Nanobody substitutions at a loop-rich site on ZraR

A leucine in a surface loop of ZraR, a bacterial transcriptional regulatory protein, lies at the center of the site that this nanobody is modelled to cover. All structures and binding changes here are a model's predictions, not measurements.

Target sequence: MRFEGWRLLVIEDDPDGREVLIRIFRHYNIWVNVVKTAEEALEALRQDAYTAIVIDLALPGMDGWTFLSRLRAMHVLTPCFAITAYHSSDVAVKAIRSGFIGYMPKPIEAGAFVRELERVLAPT

Starting nanobody: QVKLEESGGGLVQAGRSLRLSCAASEHTVRILTMGWFRQAPGKERESVAVILIANGITSYADSVKGRFTISRDNAKKTLYLQMNSLKPEDTAVYYCAAYVVTPPPSQSWGQGTQVTVSS

Predicted structure:
């Protein structure tokens, strides 16, 4: 009920990172599709609609910055939430200025992450 | 589906300003993201400005930064684009778009409003 109707698309190339995210979302009963690459995410978006996209900024190949730019060039307004191992105010500012709806540094703290997703995706 | 209706387009001299409006007709849907796009004749539609409704974060195409401002009147559920210092290359049909979180999530488009900037 709390997350009723949520459909998240998650892009994370690291297997341990994917497992962490799957466990978090399962705990909160949040439906998720997890893919390994930005290219796989673009294919998923051609087939389904999502409440939001969660993407690691530091992906091999098409990174998260390029992915957001590509979505907007494709006229897609689906909100994107950034996660990254880089922990600096410069990255946070750049993420917001680039148009990510939110930002979460790794390591992911489950409660804080889900509260932040809820804050930006389900405003009162 | 939310219905979007743009207005405020027209013919304007370079250097002048216009303000576009986009009214959303459905108030029962929750909108997450809104944006303005434009399409010049013979060119592909391009993103101009995006606003994230929950936190008001805006982003702009490089070609319009410092000249255009996207904003939203939450009470009227109206999206605006203030276009200052207009250039002939800003000539295009401008489209409003909205991303809504009804199951399933979906994106809706307005019909467009013509902006023509003369030198």
């Amino acid at each position: 009920m709390r997350f009723e109707g949520w459909r998240l698309l998650v892009i994370e190339d690291d297997p341990d990172g994917r497992e962490v995210l799957i466990r978090i979302f399962r705990h909160y009963n949040i439906w998720v599709n997890v893919v390994k690459t930005a290219e796989e995410a673009l294919e998923a978006l051609r087939q389904d609609a999502y409440t939001a996209i969660v993407i690691d900024l530091a992906l091999p190949g098409m990174d998260g910055w390029t992915f957001l730019s590509r979505l907007r060039a494709m006229h897609v307004l689906t909100p994107c939430f950034a996660i990254t191992a880089y922990h600096s105010s410069d990255v946070a500012v750049k993420a917001i200025r680039s148009g990510f709806i939110g930002y979460m540094p790794k390591p992911i703290e489950a409660g804080a992450f889900v509260r932040e997703l809820e804050r930006v995706l389900a405003p009162t | 589906q939310v219905k979007l209706e743009e207005s405020g387009g027209g013919l304007v001299q370079a250097g002048r300003s216009l303000r576009l409006s986009c009214a959303a007709s459905e108030h029962t849907v929750r909108i997450l993201t809104m944006g303005w796009f434009r399409q010049a004749p013979g060119k592909e539609r391009e993103s101009v400005a995006v606003i994230l409704i929950a936190n008001g974060i805006t982003s702009y195409a490089d070609s319009v930064k410092g000249r255009f401002t996207i904003s939203r009147d939450n009470a009227k559920k109206t999206l605006y684009l203030q276009m200052n210092s207009l250039k002939p290359e800003d000539t295009a049909v401008y489209y409003c778009a909205a991303y809504v979180v009804t199951p399933p999530p979906s994106q809706s488009w307005g019909q467009g409003t013509q902006v023509t900037v003369s030198s």

Numbering is sequential along each chain, not by an antibody scheme, which makes that target leucine L77. Each variant is made from and compared with the template, the best design so far.

Binder R30, in CDR1, hydrogen-bonds to the backbone of target L121 and rests against A122 and P123. What does R30L do?

Result: Predicted binding is improved, and R30L enters the template. L30 keeps only the P123 contact. Binder L32 now reaches target P123 and binder P103 meets target G5, while binder N55 loses its hydrogen bond to target I101. A nonpolar side chain probably suits this nonpolar stretch better than a flexible, charged one.

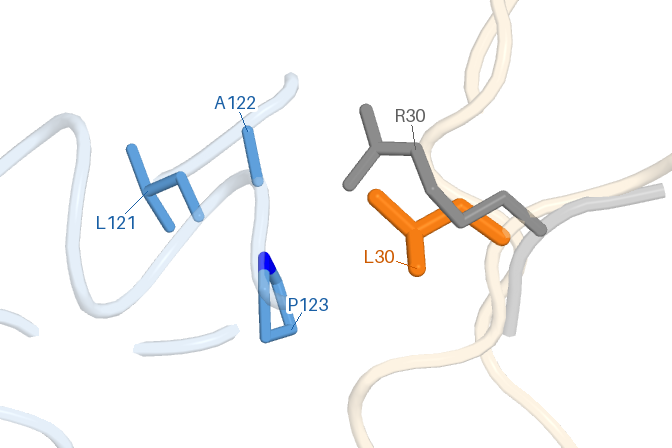
R30L beside target L121, A122 and P123, with the old side chain gray, the new one orange and target residues blue. The close-ups each come from a single predicted structure, whose polar contacts are dashed; only those that persist from model to model count as bonds in the text.

Binder Q107, in CDR3, lies against target L77 and hydrogen-bonds to the backbones of H75 and L77. How does Q107M fare?

Result: It ranks far worse and is dropped. The complex cannot be modelled reliably, but methionine's inability to replace the amide's hydrogen bonds is a likely cause.

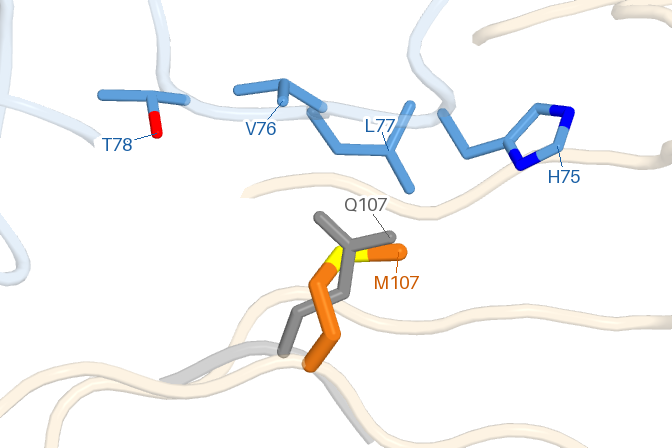
Q107M with target H75, V76, L77 and T78.

Binder A97, at the start of CDR3, only grazes target L77. What follows from A97N?

Result: The variant scores far below the template, with no dependable placement on the target. A larger, polar side chain may fit poorly at the base of the loop.

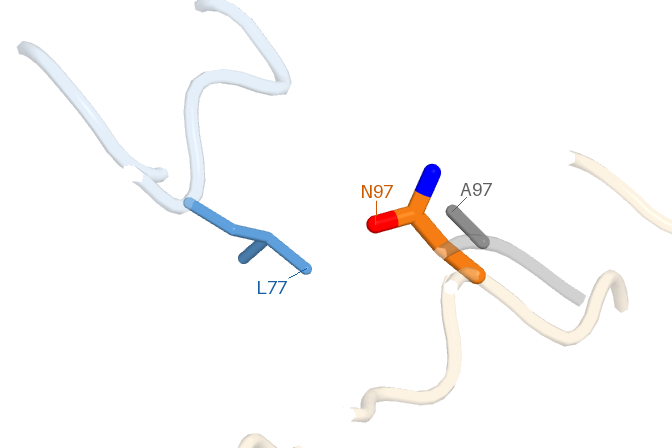
A97N near target L77.

Binder Y99, in CDR3, covers target L77, T78 and P79, and hydrogen-bonds to T78 and the Y50 backbone. What is the effect of Y99F?

Result: Predicted binding is essentially unchanged, so the template stays. F99 loses both hydrogen bonds but keeps the packing and adds target T51, while binder L32 leaves target P79. The hydroxyl apparently brings little net benefit.

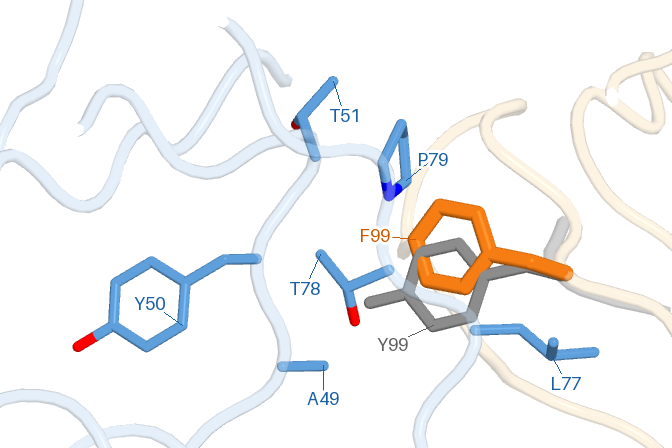
Y99F among target Y50, T51, L77, T78 and P79.

Starting from the same tyrosine and its contacts, how does Y99H compare?

Result: It ranks better and is carried forward. H99 retains the packing and hydrogen-bonds to the backbones of target Y50 and T51. Binder N55 regains its bond to target I101, and binder P105 reaches target R7. The smaller polar ring may meet this backbone more comfortably than tyrosine, with bonds that phenylalanine cannot form.

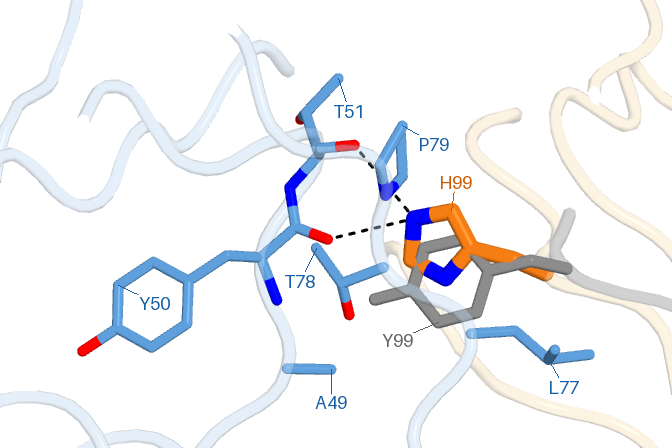
Y99H among target Y50, T51, L77, T78 and P79.

Binder M34 (CDR1) and A97 make marginal contact with target L77, while binder P105 (CDR3) sits against target R7, A49, Y50 and T51. What do M34Y, A97M and P105Y do together?

Result: The combination is computed to be highly unfavorable and yields no trustworthy complex. Added bulk could disturb the nanobody's core or CDR3, but no single substitution can be blamed.

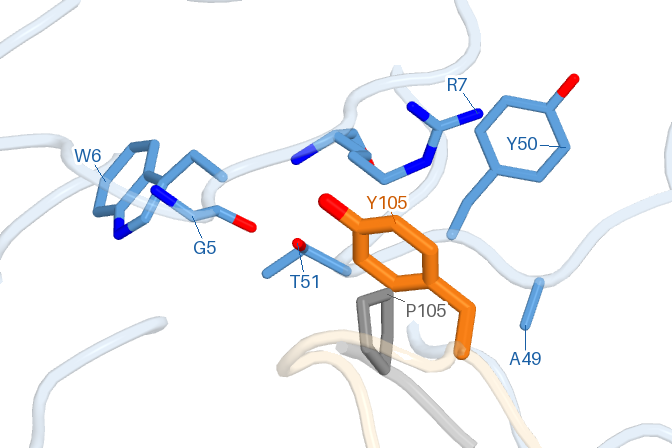
P105Y near target G5, R7, A49, Y50 and T51, with the variant superimposed on the earlier design's pose.

Binder L32, in CDR1, touches target P79, L121 and P123. Where does L32A rank?

Result: It scores above the template and replaces it. A32 touches only P79, binder L30 shifts from target P123 to A122, and binder N55 again loses its hydrogen bond. These contacts do not explain the gain.

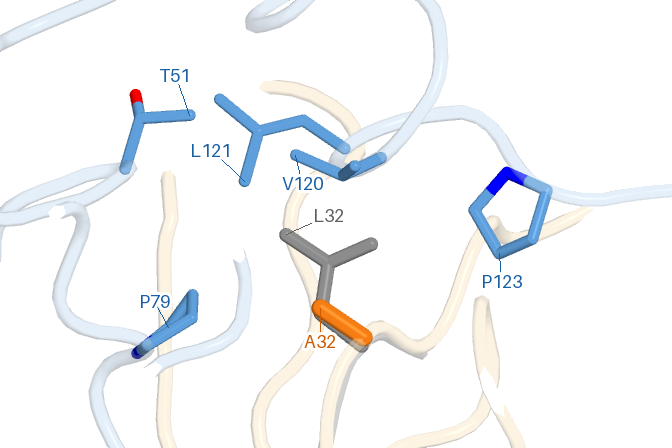
L32A with target P79, L121 and P123.

Binder G35, in CDR1, is just within reach of target L77. What happens with G35D?

Result: Predicted binding is greatly reduced, and no reliable arrangement emerges. Aspartate probably puts bulk and charge into a tight space near the leucine.

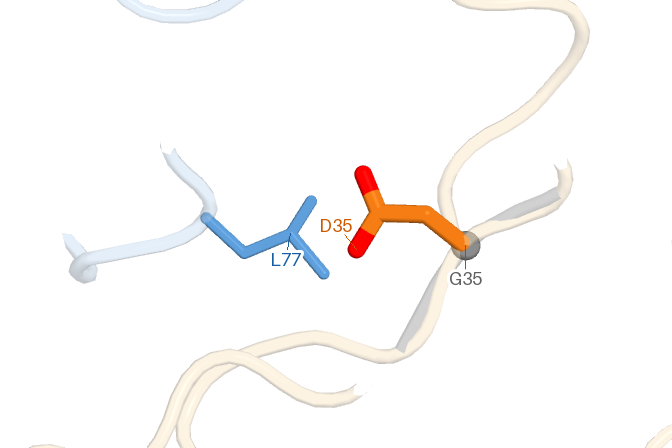
G35D near target L77, with the variant overlaid on the earlier design's pose.

Binder L30 now rests on target A122. How does L30I score?

Result: It scores about level with the template, which keeps leucine. I30 also contacts A122, suggesting that the branching of the side chain matters little here.

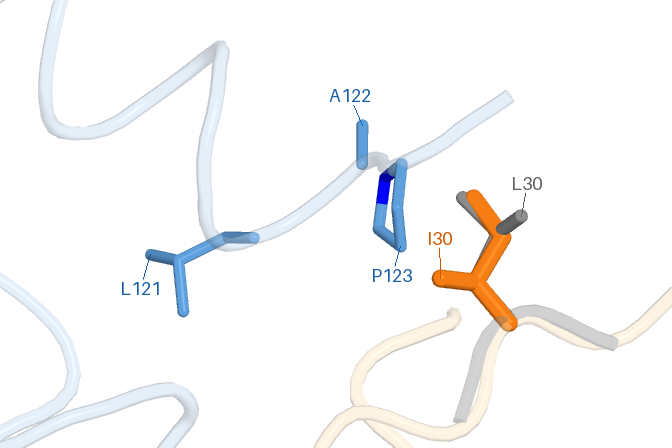
L30I beside target L121, A122 and P123.

Binder I31 (CDR1) brushes target P123, binder L52 (CDR2) lies on target G99 and I101, and binder A98 (CDR3) skims target L77. What comes of combining I31G, L52Y and A98P?

Result: The variant ranks far worse, and its position on the target is uncertain. Glycine could loosen CDR1, tyrosine could crowd the interface, or proline could distort the base of CDR3; their effects cannot be separated.

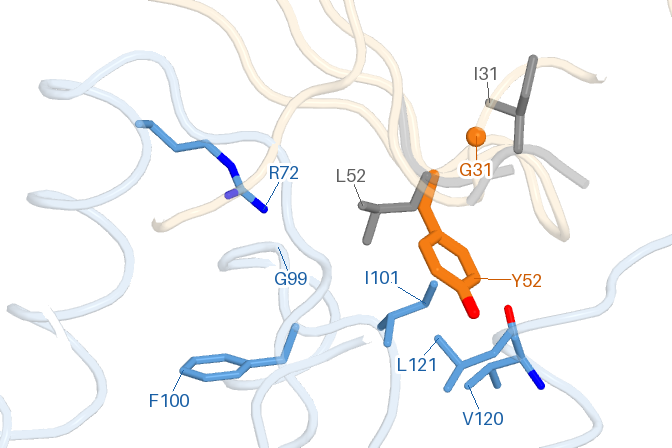
L52Y and I31G with target G99, F100, I101, V120 and L121, the variant overlaid on the earlier design's pose.

In the binder's CDR2, V50 touches target L77, L52 touches target G99 and I101, and A54 touches target I101 and V120. How do V50I, L52I and A54V fare together?

Result: The set is computed to be favorable, and all three join the template. Each position keeps its partners, while I50 adds target R72 and binder I57 adds target R97. These branched side chains may fill the largely nonpolar surface more closely, though the credit belongs to the group.

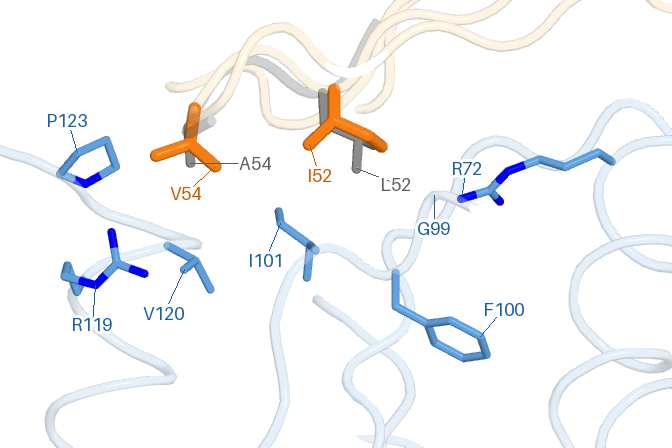
L52I and A54V with target R72, G99, I101 and V120.

In this template, binder Q107 still contacts target L77 and hydrogen-bonds to the H75 and L77 backbones. What does Q107M do here?

Result: Predicted binding is reduced, so glutamine stays. M107 lies against H75 and L77 without either hydrogen bond, and binder T33 loses its packing against target L77. Nonpolar contact seems unable to make up for the bonds.

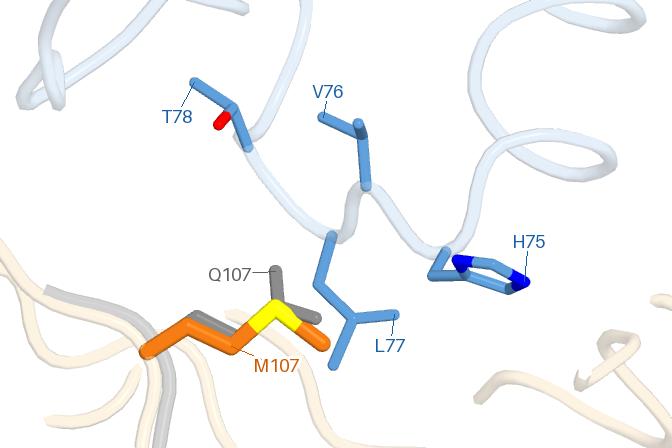
Q107M beside target H75, V76, L77 and T78.

Binder T33, in CDR1, touches target L77 and hydrogen-bonds to its backbone. What is the outcome of T33I?

Result: The variant ranks about the same and is not adopted. I33 gives up the bond but contacts both L77 and P79. Binder A32 loses target P79, and binder I57 loses target R97. The new packing may offset these losses.

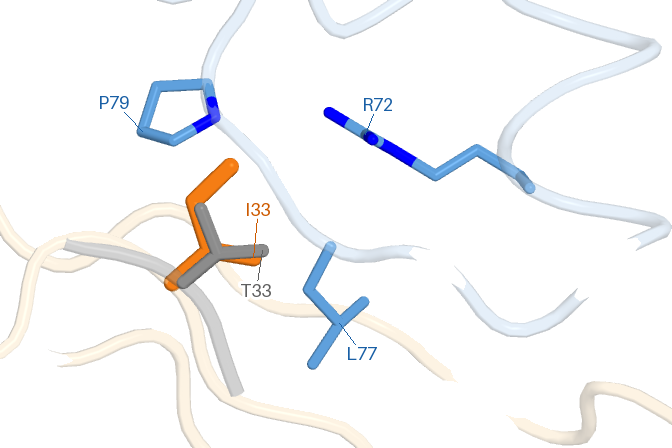
T33I with target R72, L77 and P79.

Binder L30 touches target A122, binder A32 touches target P79, and binder P105 touches target R7, Y50 and T51. How does a variant with L30Y, A32Y and P105N compare?

Result: It scores far below the template. The tyrosines keep the old contacts, with Y30 adding target P123 and Y32 adding target L121, but N105 merely grazes target A49. Lost proline packing or extra bulk in CDR1 could be responsible, and neither is tested alone.

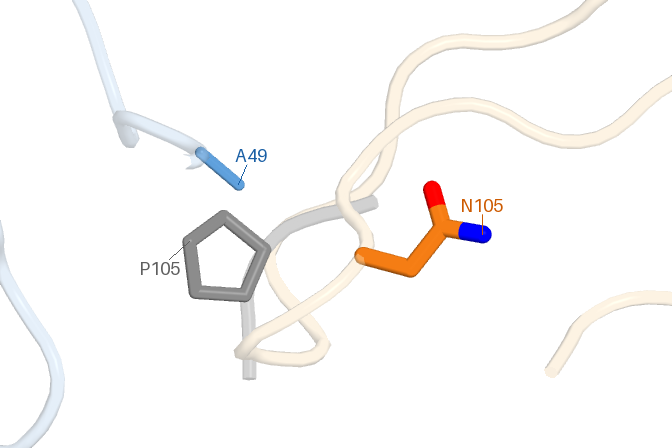
P105N near target A49, with the old binder superimposed on the new pose.

With the revised CDR2 in place, binder G35 still makes only faint contact with target L77. What does G35D do in this setting?

Result: It is again computed to be highly unfavorable, with no credible bound structure. The repeat supports the inference that a charged side chain fits badly here.

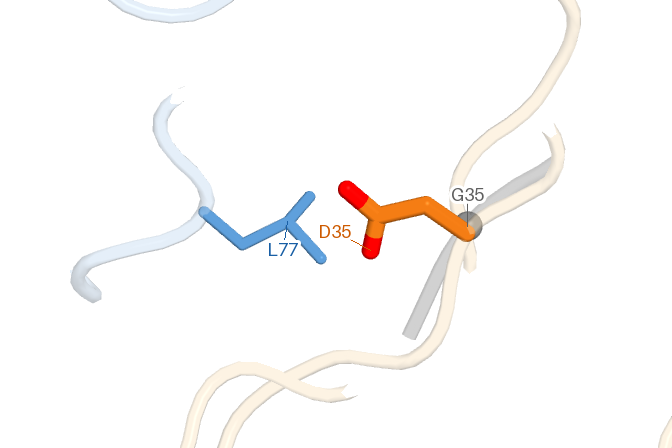
G35D and target L77, with the variant placed on the earlier design's pose.

The best design carries R30L, L32A, V50I, L52I, A54V and Y99H. It ranks far better than the starting nanobody, and its interface is predicted with confidence.

Final sequence: QVKLEESGGGLVQAGRSLRLSCAASEHTVLIATMGWFRQAPGKERESVAIIIIVNGITSYADSVKGRFTISRDNAKKTLYLQMNSLKPEDTAVYYCAAHVVTPPPSQSWGQGTQVTVSS

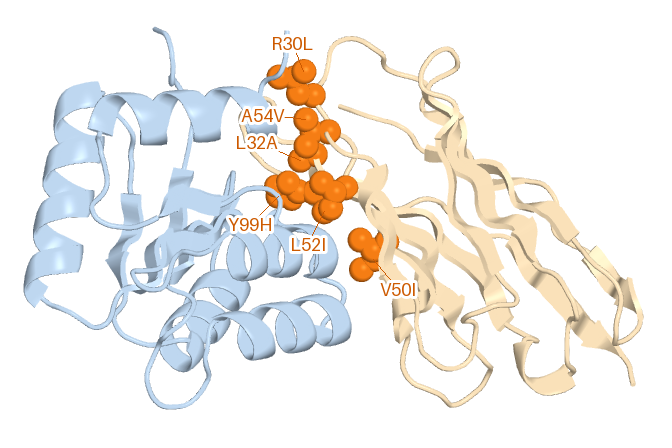
The final complex, with the target pale blue, the binder pale orange and side chains that differ from the start as orange spheres.

The predictions favor a binder that surrounds target L77 with uncharged side chains and hydrogen-bonds to the nearby backbone. Binder T33, F37, I50, H99 and Q107 enclose the leucine, while framework F37, R45 and W109 meet target H75. Glutamine is preferred to methionine at binder position 107, and histidine to tyrosine or phenylalanine at 99, whereas 33 accepts threonine or isoleucine.

Around this center, the favored binder residues are aliphatic: leucine or isoleucine at 30, a small alanine at 32, and I50, I52 and V54 as a set. The predictions argue against aspartate at 35 and asparagine at 97, where the small originals fare far better. They also disfavor the combinations that replace P105 or bring together I31G, L52Y and A98P, although the cost of each substitution within them is unknown.